The target was the HPt domain-containing protein from Marinoscillum.

Target sequence: MANTGENFRTDIDRDYFKGILNAFVREMPEKLRFLALASRHGDFAEVGFIAHHIAARCEVIAANEISATARQLEVEANSHSSNVSHSVRSLVNDMQKFMQQMGYDMADQSHS

Starting minibinder sequence: SDFLSDEQLDEIVRELAERAGMSEQDALIFMIKAFLYGDPDRLSPEGREKYEELKEIFARVFEEVRAERAA

The predicted pose of the binder on its target:
Amino acid sequence: MANTGENFRTDIDRDYFKGILNAFVREMPEKLRFLALASRHGDFAEVGFIAHHIAARCEVIAANEISATARQLEVEANSHSSNVSHSVRSLVNDMQKFMQQMGYDMADQSHS
Amino acid sequence: SDFLSDEQLDEIVRELAERAGMSEQDALIFMIKAFLYGDPDRLSPEGREKYEELKEIFARVFEEVRAERAA
């Protein structure tokens, strides 16, 4: 009986982590759309903000190429570089390929 | 459609716990915090070591997933 409560709590936290990881994947198409929109409007602060969060979460799950691309984009956005638009396209492409390799279709994901 | 299976997630948790000398519950809490608030530059040196272990474990698990799907 001593570890029954801990095992139950572990199962809850395991399901929770699985859920936040699934949500990251499920919400990525919309996040990339907002990134592209911010870039088109020249909202470099918003581009940098989105790029920062993508980089951080991809680093945790060892999606290192995407994380590096997102970090480069964050730096470029913060310096108002003329390369921001190109780097946004690169990040979107890299993320779509990663998601497809992991078995997801970026075009039809549901957010229910 | 889960990003990782229950078995894959359990293996990550168990391996992190073993490598970092922590309980599985504490490993899960670390993983949750790292993913939600992830800023390795703000971690203690000990936290940085756990973070690097987590990345290595994820890298191996994802390589296995890609290999399975290529087959």

All structures and binding outcomes here come from computed predictions, not measurements.

## Mutant 1

The L9Q/Q25H/I32L mutant was predicted to bind far more weakly than the starting design, which remained the template. Binder Leu9 had rested against target Arg14, Phe17 and Lys18, and Ile32 against target Tyr16 and Phe17. Binder Gln25 had hydrogen-bonded to target Thr10 and Asp13. Polar glutamine may have suited the surface around target Phe17 poorly, but the mutant could not be placed reliably and no single mutation could be blamed.

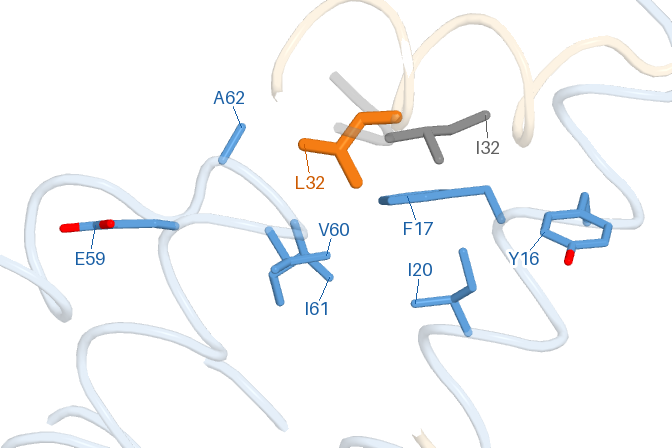
I32L near target Tyr16, Phe17 and Ile20, with the old side chain gray, the new one orange and target residues blue. Only one of the repeated predictions is pictured each time, with dashes for its possible hydrogen bonds; the text goes by what most predictions agree on, which may be fewer bonds.

## Mutant 2

Carrying F3Y/L36M/F58Y, the binder was severely impaired in predicted binding. Binder Phe3, in the N-terminal loop, had filled a hydrophobic patch of target Leu21, Val25, Ile61, Phe98, Met102 and Tyr104. Tyrosine kept only the Ile61, Phe98 and Met102 side and hydrogen-bonded to the Ile61 backbone. Binder Tyr58 likewise traded packing on target Phe17 and Ile61 for contact with Val60, including a hydrogen bond to its backbone, while Met36 kept leucine's contacts. The added hydroxyls may have drawn both rings away from useful nonpolar packing.

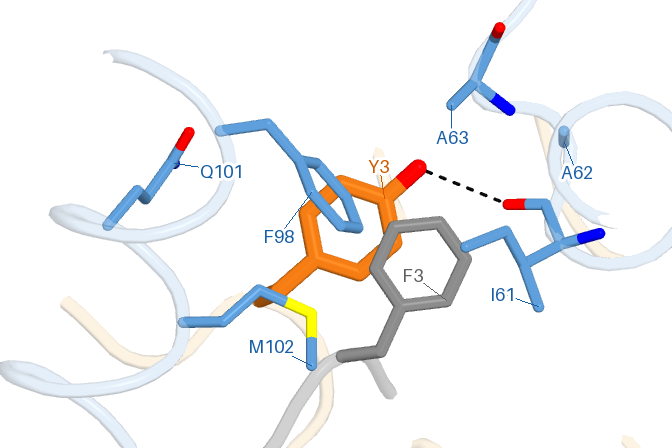
F3Y with target Ile61, Phe98 and Met102, the old binder overlaid on the new pose.

## Mutant 3

The binder bearing F3Y/D6E/I32Q was predicted to engage the target much less tightly than the template. With no dependable model of the complex, the fate of the salt bridge from binder Asp6 to target Lys18 was unknown. The other two mutations put polar groups where binder Phe3 and Ile32 had made hydrophobic contacts, a plausible cost because burying such groups requires stripping away their water.

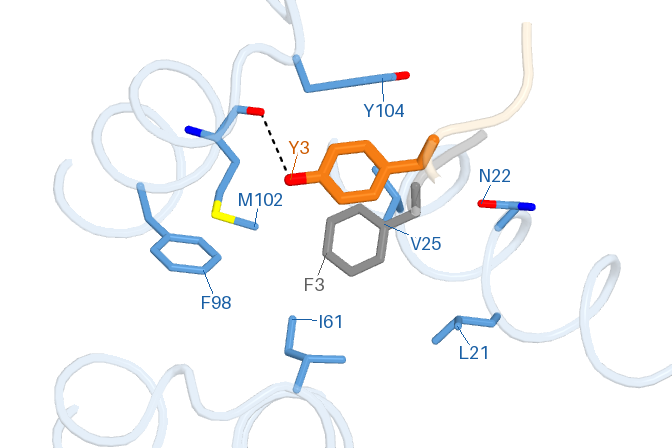
F3Y among target Leu21, Val25, Phe98, Met102 and Tyr104.

## Mutant 4

L4F/I29V/F35Y made for a far worse binder in the prediction, with no trustworthy pose. Binder Leu4 had leaned on target Leu21, and Ile29 had only grazed target Asp13. Binder Phe35, in the second helix, had been enclosed by target Phe17, Ile20, Leu21, Phe24, Arg57, Val60 and Ile61. That largely nonpolar pocket may have had no room or partner for a hydroxyl, although the extra bulk at binder position 4 could also have interfered.

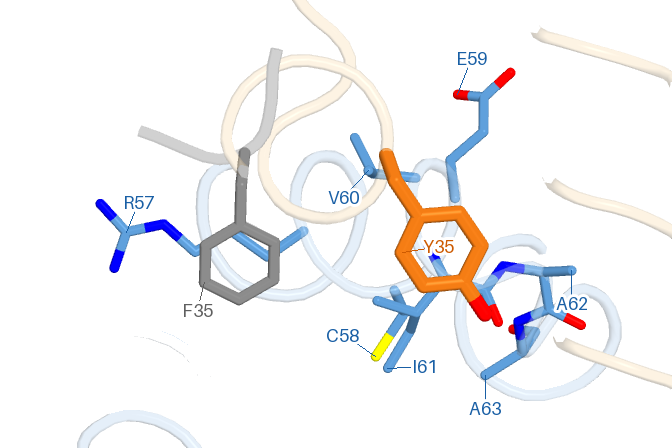
F35Y overlaid on the earlier pose, near target Arg57, Val60 and Ile61.

## Mutant 5

Predicted binding of L4Y/I32R fell far below the template's, and its placement was again uncertain. Both mutations replaced aliphatic side chains with larger, more polar ones, facing target Leu21 in the first case and target Tyr16 and Phe17 in the second. Leucine, glutamine and arginine at binder position 32 had now all accompanied large losses. This suggested that isoleucine's branched shape mattered along with its hydrophobicity, though it was never changed alone.

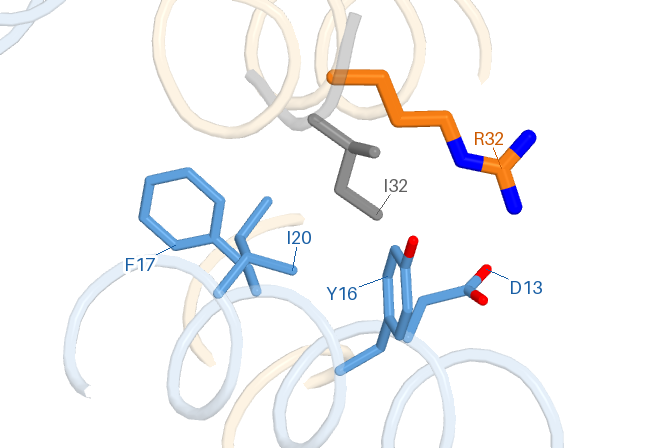
I32R overlaid on the earlier pose, beside target Asp13, Tyr16, Phe17 and Ile20.

## Mutant 6

Carrying Q25N, the binder was essentially unchanged in predicted binding, and the template was kept. The shorter amide gave up glutamine's packing on target Arg9 and Thr10 and its hydrogen bonds to Thr10 and Asp13, merely brushing that stretch of helix. Elsewhere, binder Leu36 picked up target Tyr16, and Phe58 replaced Ala34 against target Val60. Either those shifts compensated, or the lost bonds were worth little, as is common where water competes for them.

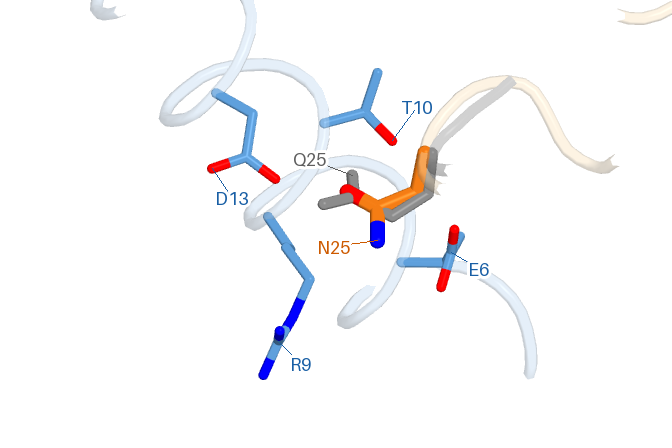
Q25N facing target Glu6, Arg9, Thr10 and Asp13.

## Mutant 7

The binder bearing Q25N/G38A/K55R was predicted to engage the target more tightly than the starting design, and it became the template. In a binder loop, the new methyl of Ala38 settled on target Ala56, which glycine had scarcely reached. In the third helix, Lys55 had formed a salt bridge with target Glu59. Arginine instead hydrogen-bonded to the Glu59 backbone and to target Asn64, while lying against Glu59 and Val60. Since Q25N alone had been neutral, the gain probably involved the added methyl, the guanidinium's wider reach, or both.

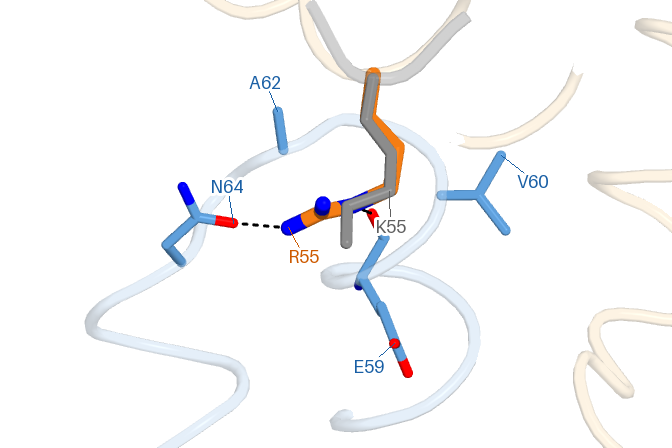
K55R alongside target Glu59, Val60, Ala62 and Asn64.

## Mutant 8

L36K made for a better predicted binder and was carried forward. Leu36, in the binder's second helix, had packed against target Tyr16 and Ile20. Lysine exchanged that packing for a hydrogen bond to Tyr16 and preserved the backbone hydrogen bond to target Arg57, while binder Ala38 gained contact with Arg57. This mutation came alone, so the credit was its own. The position apparently lay at the rim of the hydrophobic patch, where a flexible amine could meet a tyrosine hydroxyl and stay solvated.

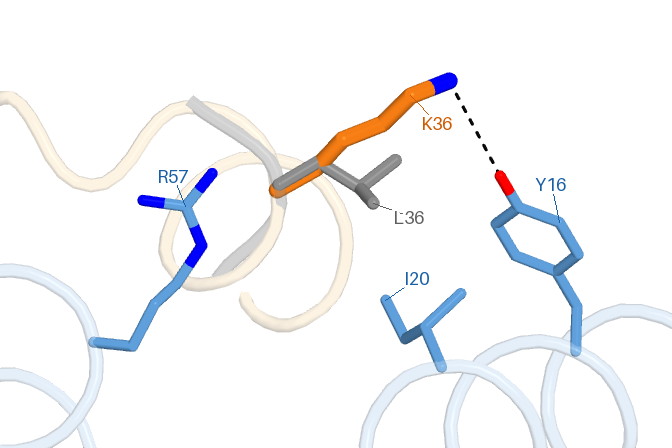
L36K with target Tyr16, Ile20 and Arg57.

## Mutant 9

The F3T/I29V mutant was predicted to underperform the template by a wide margin, and no convincing complex emerged. Threonine was probably too small and polar to replace binder Phe3 across target Leu21, Val25, Phe98, Met102 and Tyr104. Binder Ile29 had hardly met the target, making position 3 the likelier cause, although valine could have affected the binder's own helix.

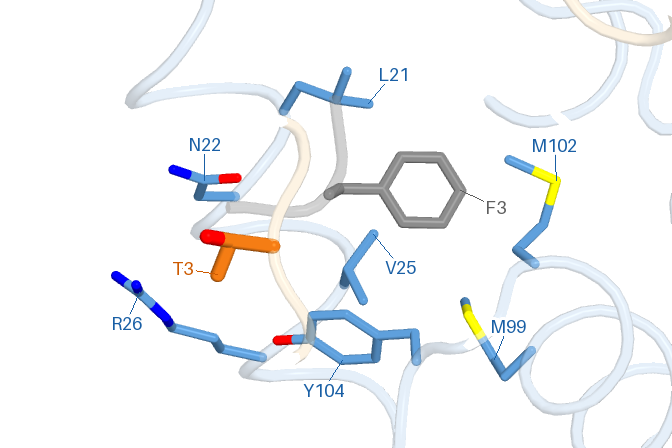
F3T overlaid on the earlier pose, near target Leu21, Val25, Met102 and Tyr104.

## Mutant 10

With F3L/L9I/A34S, predicted binding was heavily impaired. Binder Leu3 still touched target Leu21 and Met102 and kept its backbone hydrogen bond to Asn22, but no longer reached Val25, Phe98 or Tyr104. Binder Ile9 retained leucine's partners, and position 34 remained marginal. Binder Leu28 and Ala38 also lost target Thr10 and Ala56, respectively. The reduced coverage at position 3 suggested that this patch needed a broad ring, and that hydrophobicity alone was insufficient.

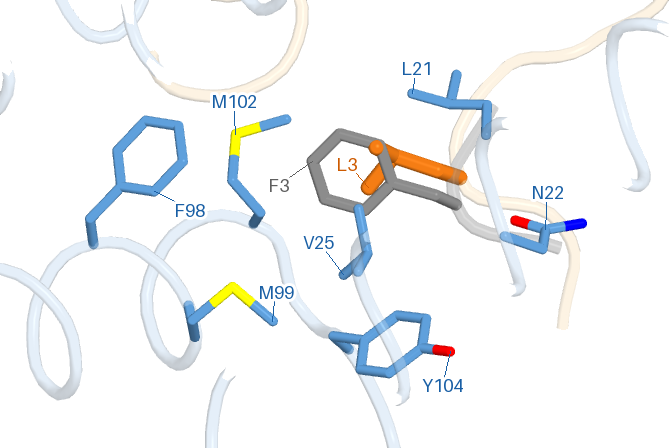
F3L among target Leu21, Val25, Phe98, Met102 and Tyr104.

## Mutant 11

The binder bearing D6N/S23V was predicted to hold the target far less tightly than the template. Asp6, in the binder's first helix, had formed a salt bridge with target Lys18. Neutral asparagine made only a hydrogen bond there and leaned on target Arg14. Losing a negative charge beside these basic residues may have been costly, and binder Arg55 also slipped off target Val60. Binder loop position 23 had no lasting target contact before or after, so any effect of valine was presumably indirect.

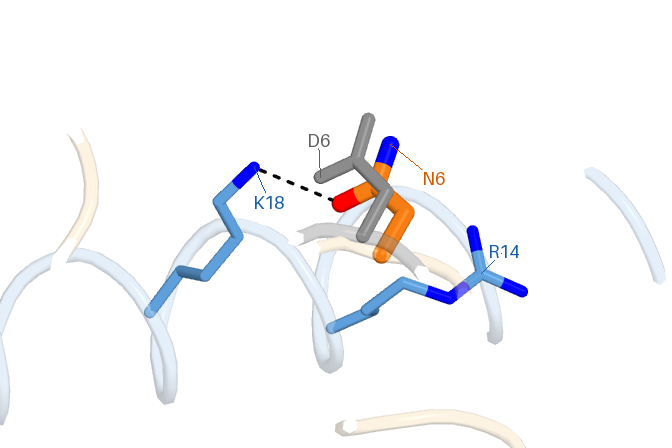
D6N next to target Arg14 and Lys18.

## Mutant 12

N25Q/A34L/R55K made for a much worse predicted binder. Binder Gln25 rested on target Arg9, without the hydrogen bond that Asn25 had made to Thr10 in the template. Binder Lys55 kept only its packing on target Glu59, losing Val60 and arginine's hydrogen bonds. The larger binder Leu34 pressed against target Val60, yet this added contact did not rescue the mutant. The result fitted a preference for arginine at position 55, but crowding by Leu34 could not be excluded.

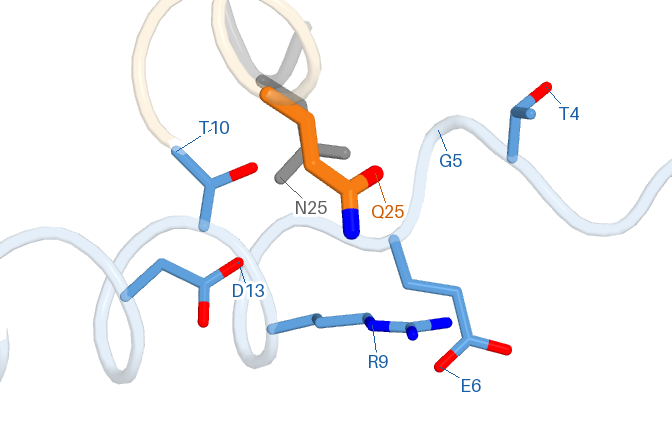
N25Q near target Glu6, Arg9, Thr10 and Asp13.

## Mutant 13

The A20R/F62N mutant outperformed the template in predicted binding and replaced it. Phe62, in the binder's third helix, had packed on target Ile61, Phe98 and Met102. Asparagine kept Met102 and hydrogen-bonded to the Ile61 backbone. Binder Tyr51 gained packing and a hydrogen bond with target Glu59, and binder Asn25 switched its bond from target Thr10 to Asp13. The smaller amide may have let the helix seat more favorably. Binder Arg20 made no consistent target contact, but an effect through charge or helix stability remained possible.

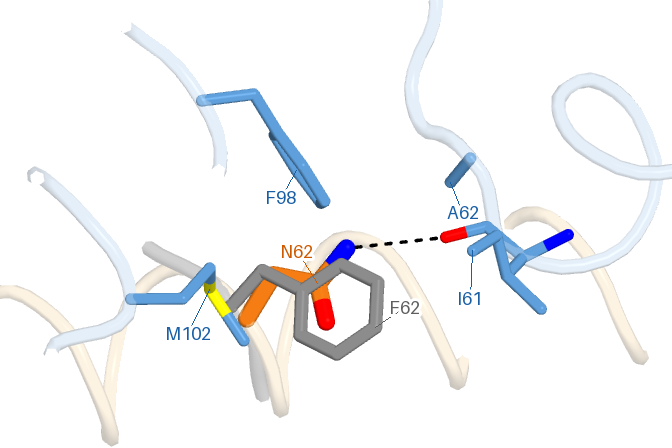
F62N with target Ile61, Ala62, Phe98 and Met102.

## Mutant 14

Carrying F35Q/A59V, the binder was greatly impaired in predicted binding and could not be positioned with confidence. Binder Ala59 had only skimmed target Ala62, whereas Phe35 had occupied the pocket lined by target Phe17, Ile20, Leu21, Phe24, Val60 and Ile61. Glutamine would have left that space underfilled and its amide short of partners, which seemed the more probable explanation.

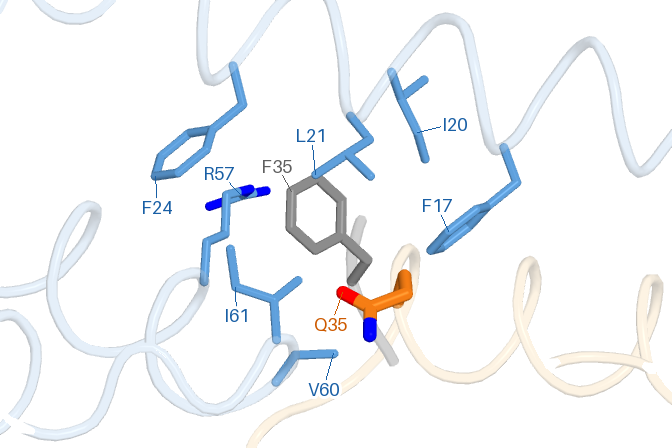
F35Q overlaid on the earlier pose, among target Phe17, Leu21, Phe24 and Ile61.

## Mutant 15

The binder bearing M31F/F35L was expected to engage the target far less tightly than the template, and it too lacked a reliable pose. Flexible binder Met31 had lain against target Phe17, where a rigid ring may have crowded the interface. Leucine kept binder position 35 nonpolar but reduced its size. Together with the tyrosine and glutamine mutants, this suggested a pocket closely matched to phenylalanine, though each had carried other mutations.

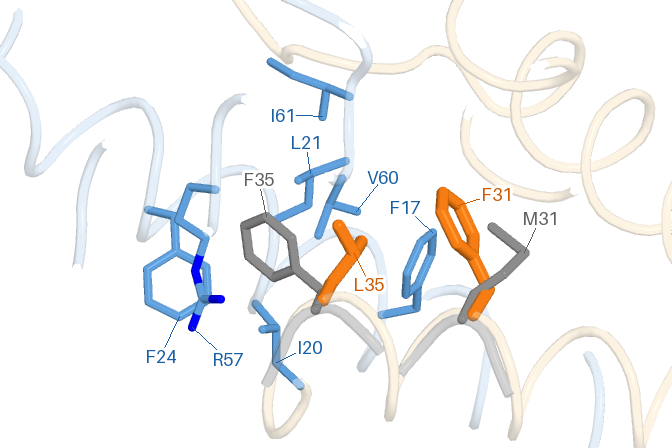
F35L and M31F with target Phe17, Ile20, Leu21, Phe24 and Ile61.

## Mutant 16

L54F/R55M made for a far worse binder by prediction. Binder Phe54 reached target Phe17 and Val60, where leucine had only grazed Val60. Binder Met55 preserved packing on target Glu59 and Val60 but could not reproduce arginine's hydrogen bonds to the Glu59 backbone and Asn64. The bonds from binder Asn25 to target Asp13 and from Tyr51 to target Glu59 also disappeared. Extra hydrophobic contact apparently failed to repay these polar losses, and the new ring may itself have shifted the binder.

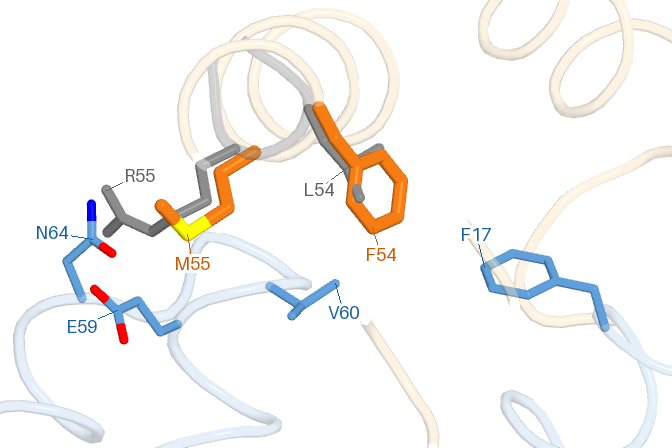
R55M and L54F beside target Phe17, Glu59, Val60 and Asn64.

## What the predictions favored

The best design was mutant 13, which carried A20R/Q25N/L36K/G38A/K55R/F62N and was predicted to bind far better than the start, in a confidently modelled complex.

Final sequence: SDFLSDEQLDEIVRELAERRGMSENDALIFMIKAFKYADPDRLSPEGREKYEELREIFARVNEEVRAERAA

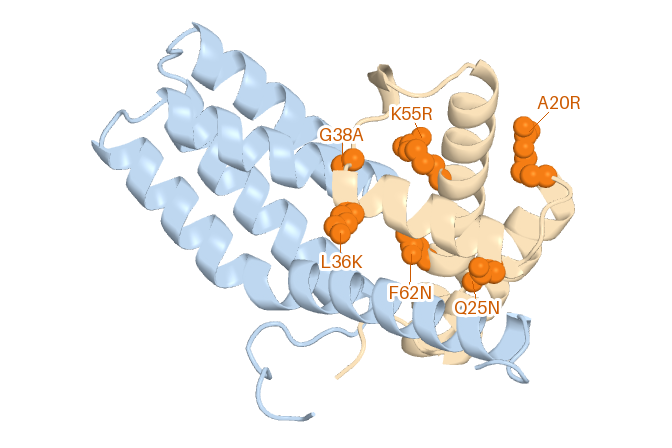
The whole final complex, with the target pale blue, the binder pale orange and side chains changed from the start as orange spheres.

The predictions favored phenylalanine at binder position 35, in the pocket around target Phe17, Phe24 and Ile61, and at position 3, across target Leu21, Val25, Phe98, Met102 and Tyr104. Binder Leu9, Met31, Ile32 and Phe58 supplied further nonpolar cover for target Phe17. Acidic binder Asp2 and Asp6 paired with target Lys18, and Asp10 with Arg14.

Around that core, the predictions favored hydrogen-bonding side chains: binder Lys36 toward target Tyr16, Arg55 toward the Glu59 backbone and Asn64, and Asn62 toward the Ile61 backbone. A small alanine at binder position 38 suited target Ala56, while position 25 accepted either amide. Only L36K was shown to help on its own.

The changes to avoid, all inferred from combined mutations, were shrinking or hydroxylating binder Phe3 or Phe35, replacing Ile32, neutralizing Asp6, giving up Arg55 and adding bulk at positions 4, 31, 34 or 54. Overall, the predictions favored leaving the hydrophobic anchors intact and refining the contacts at their edges.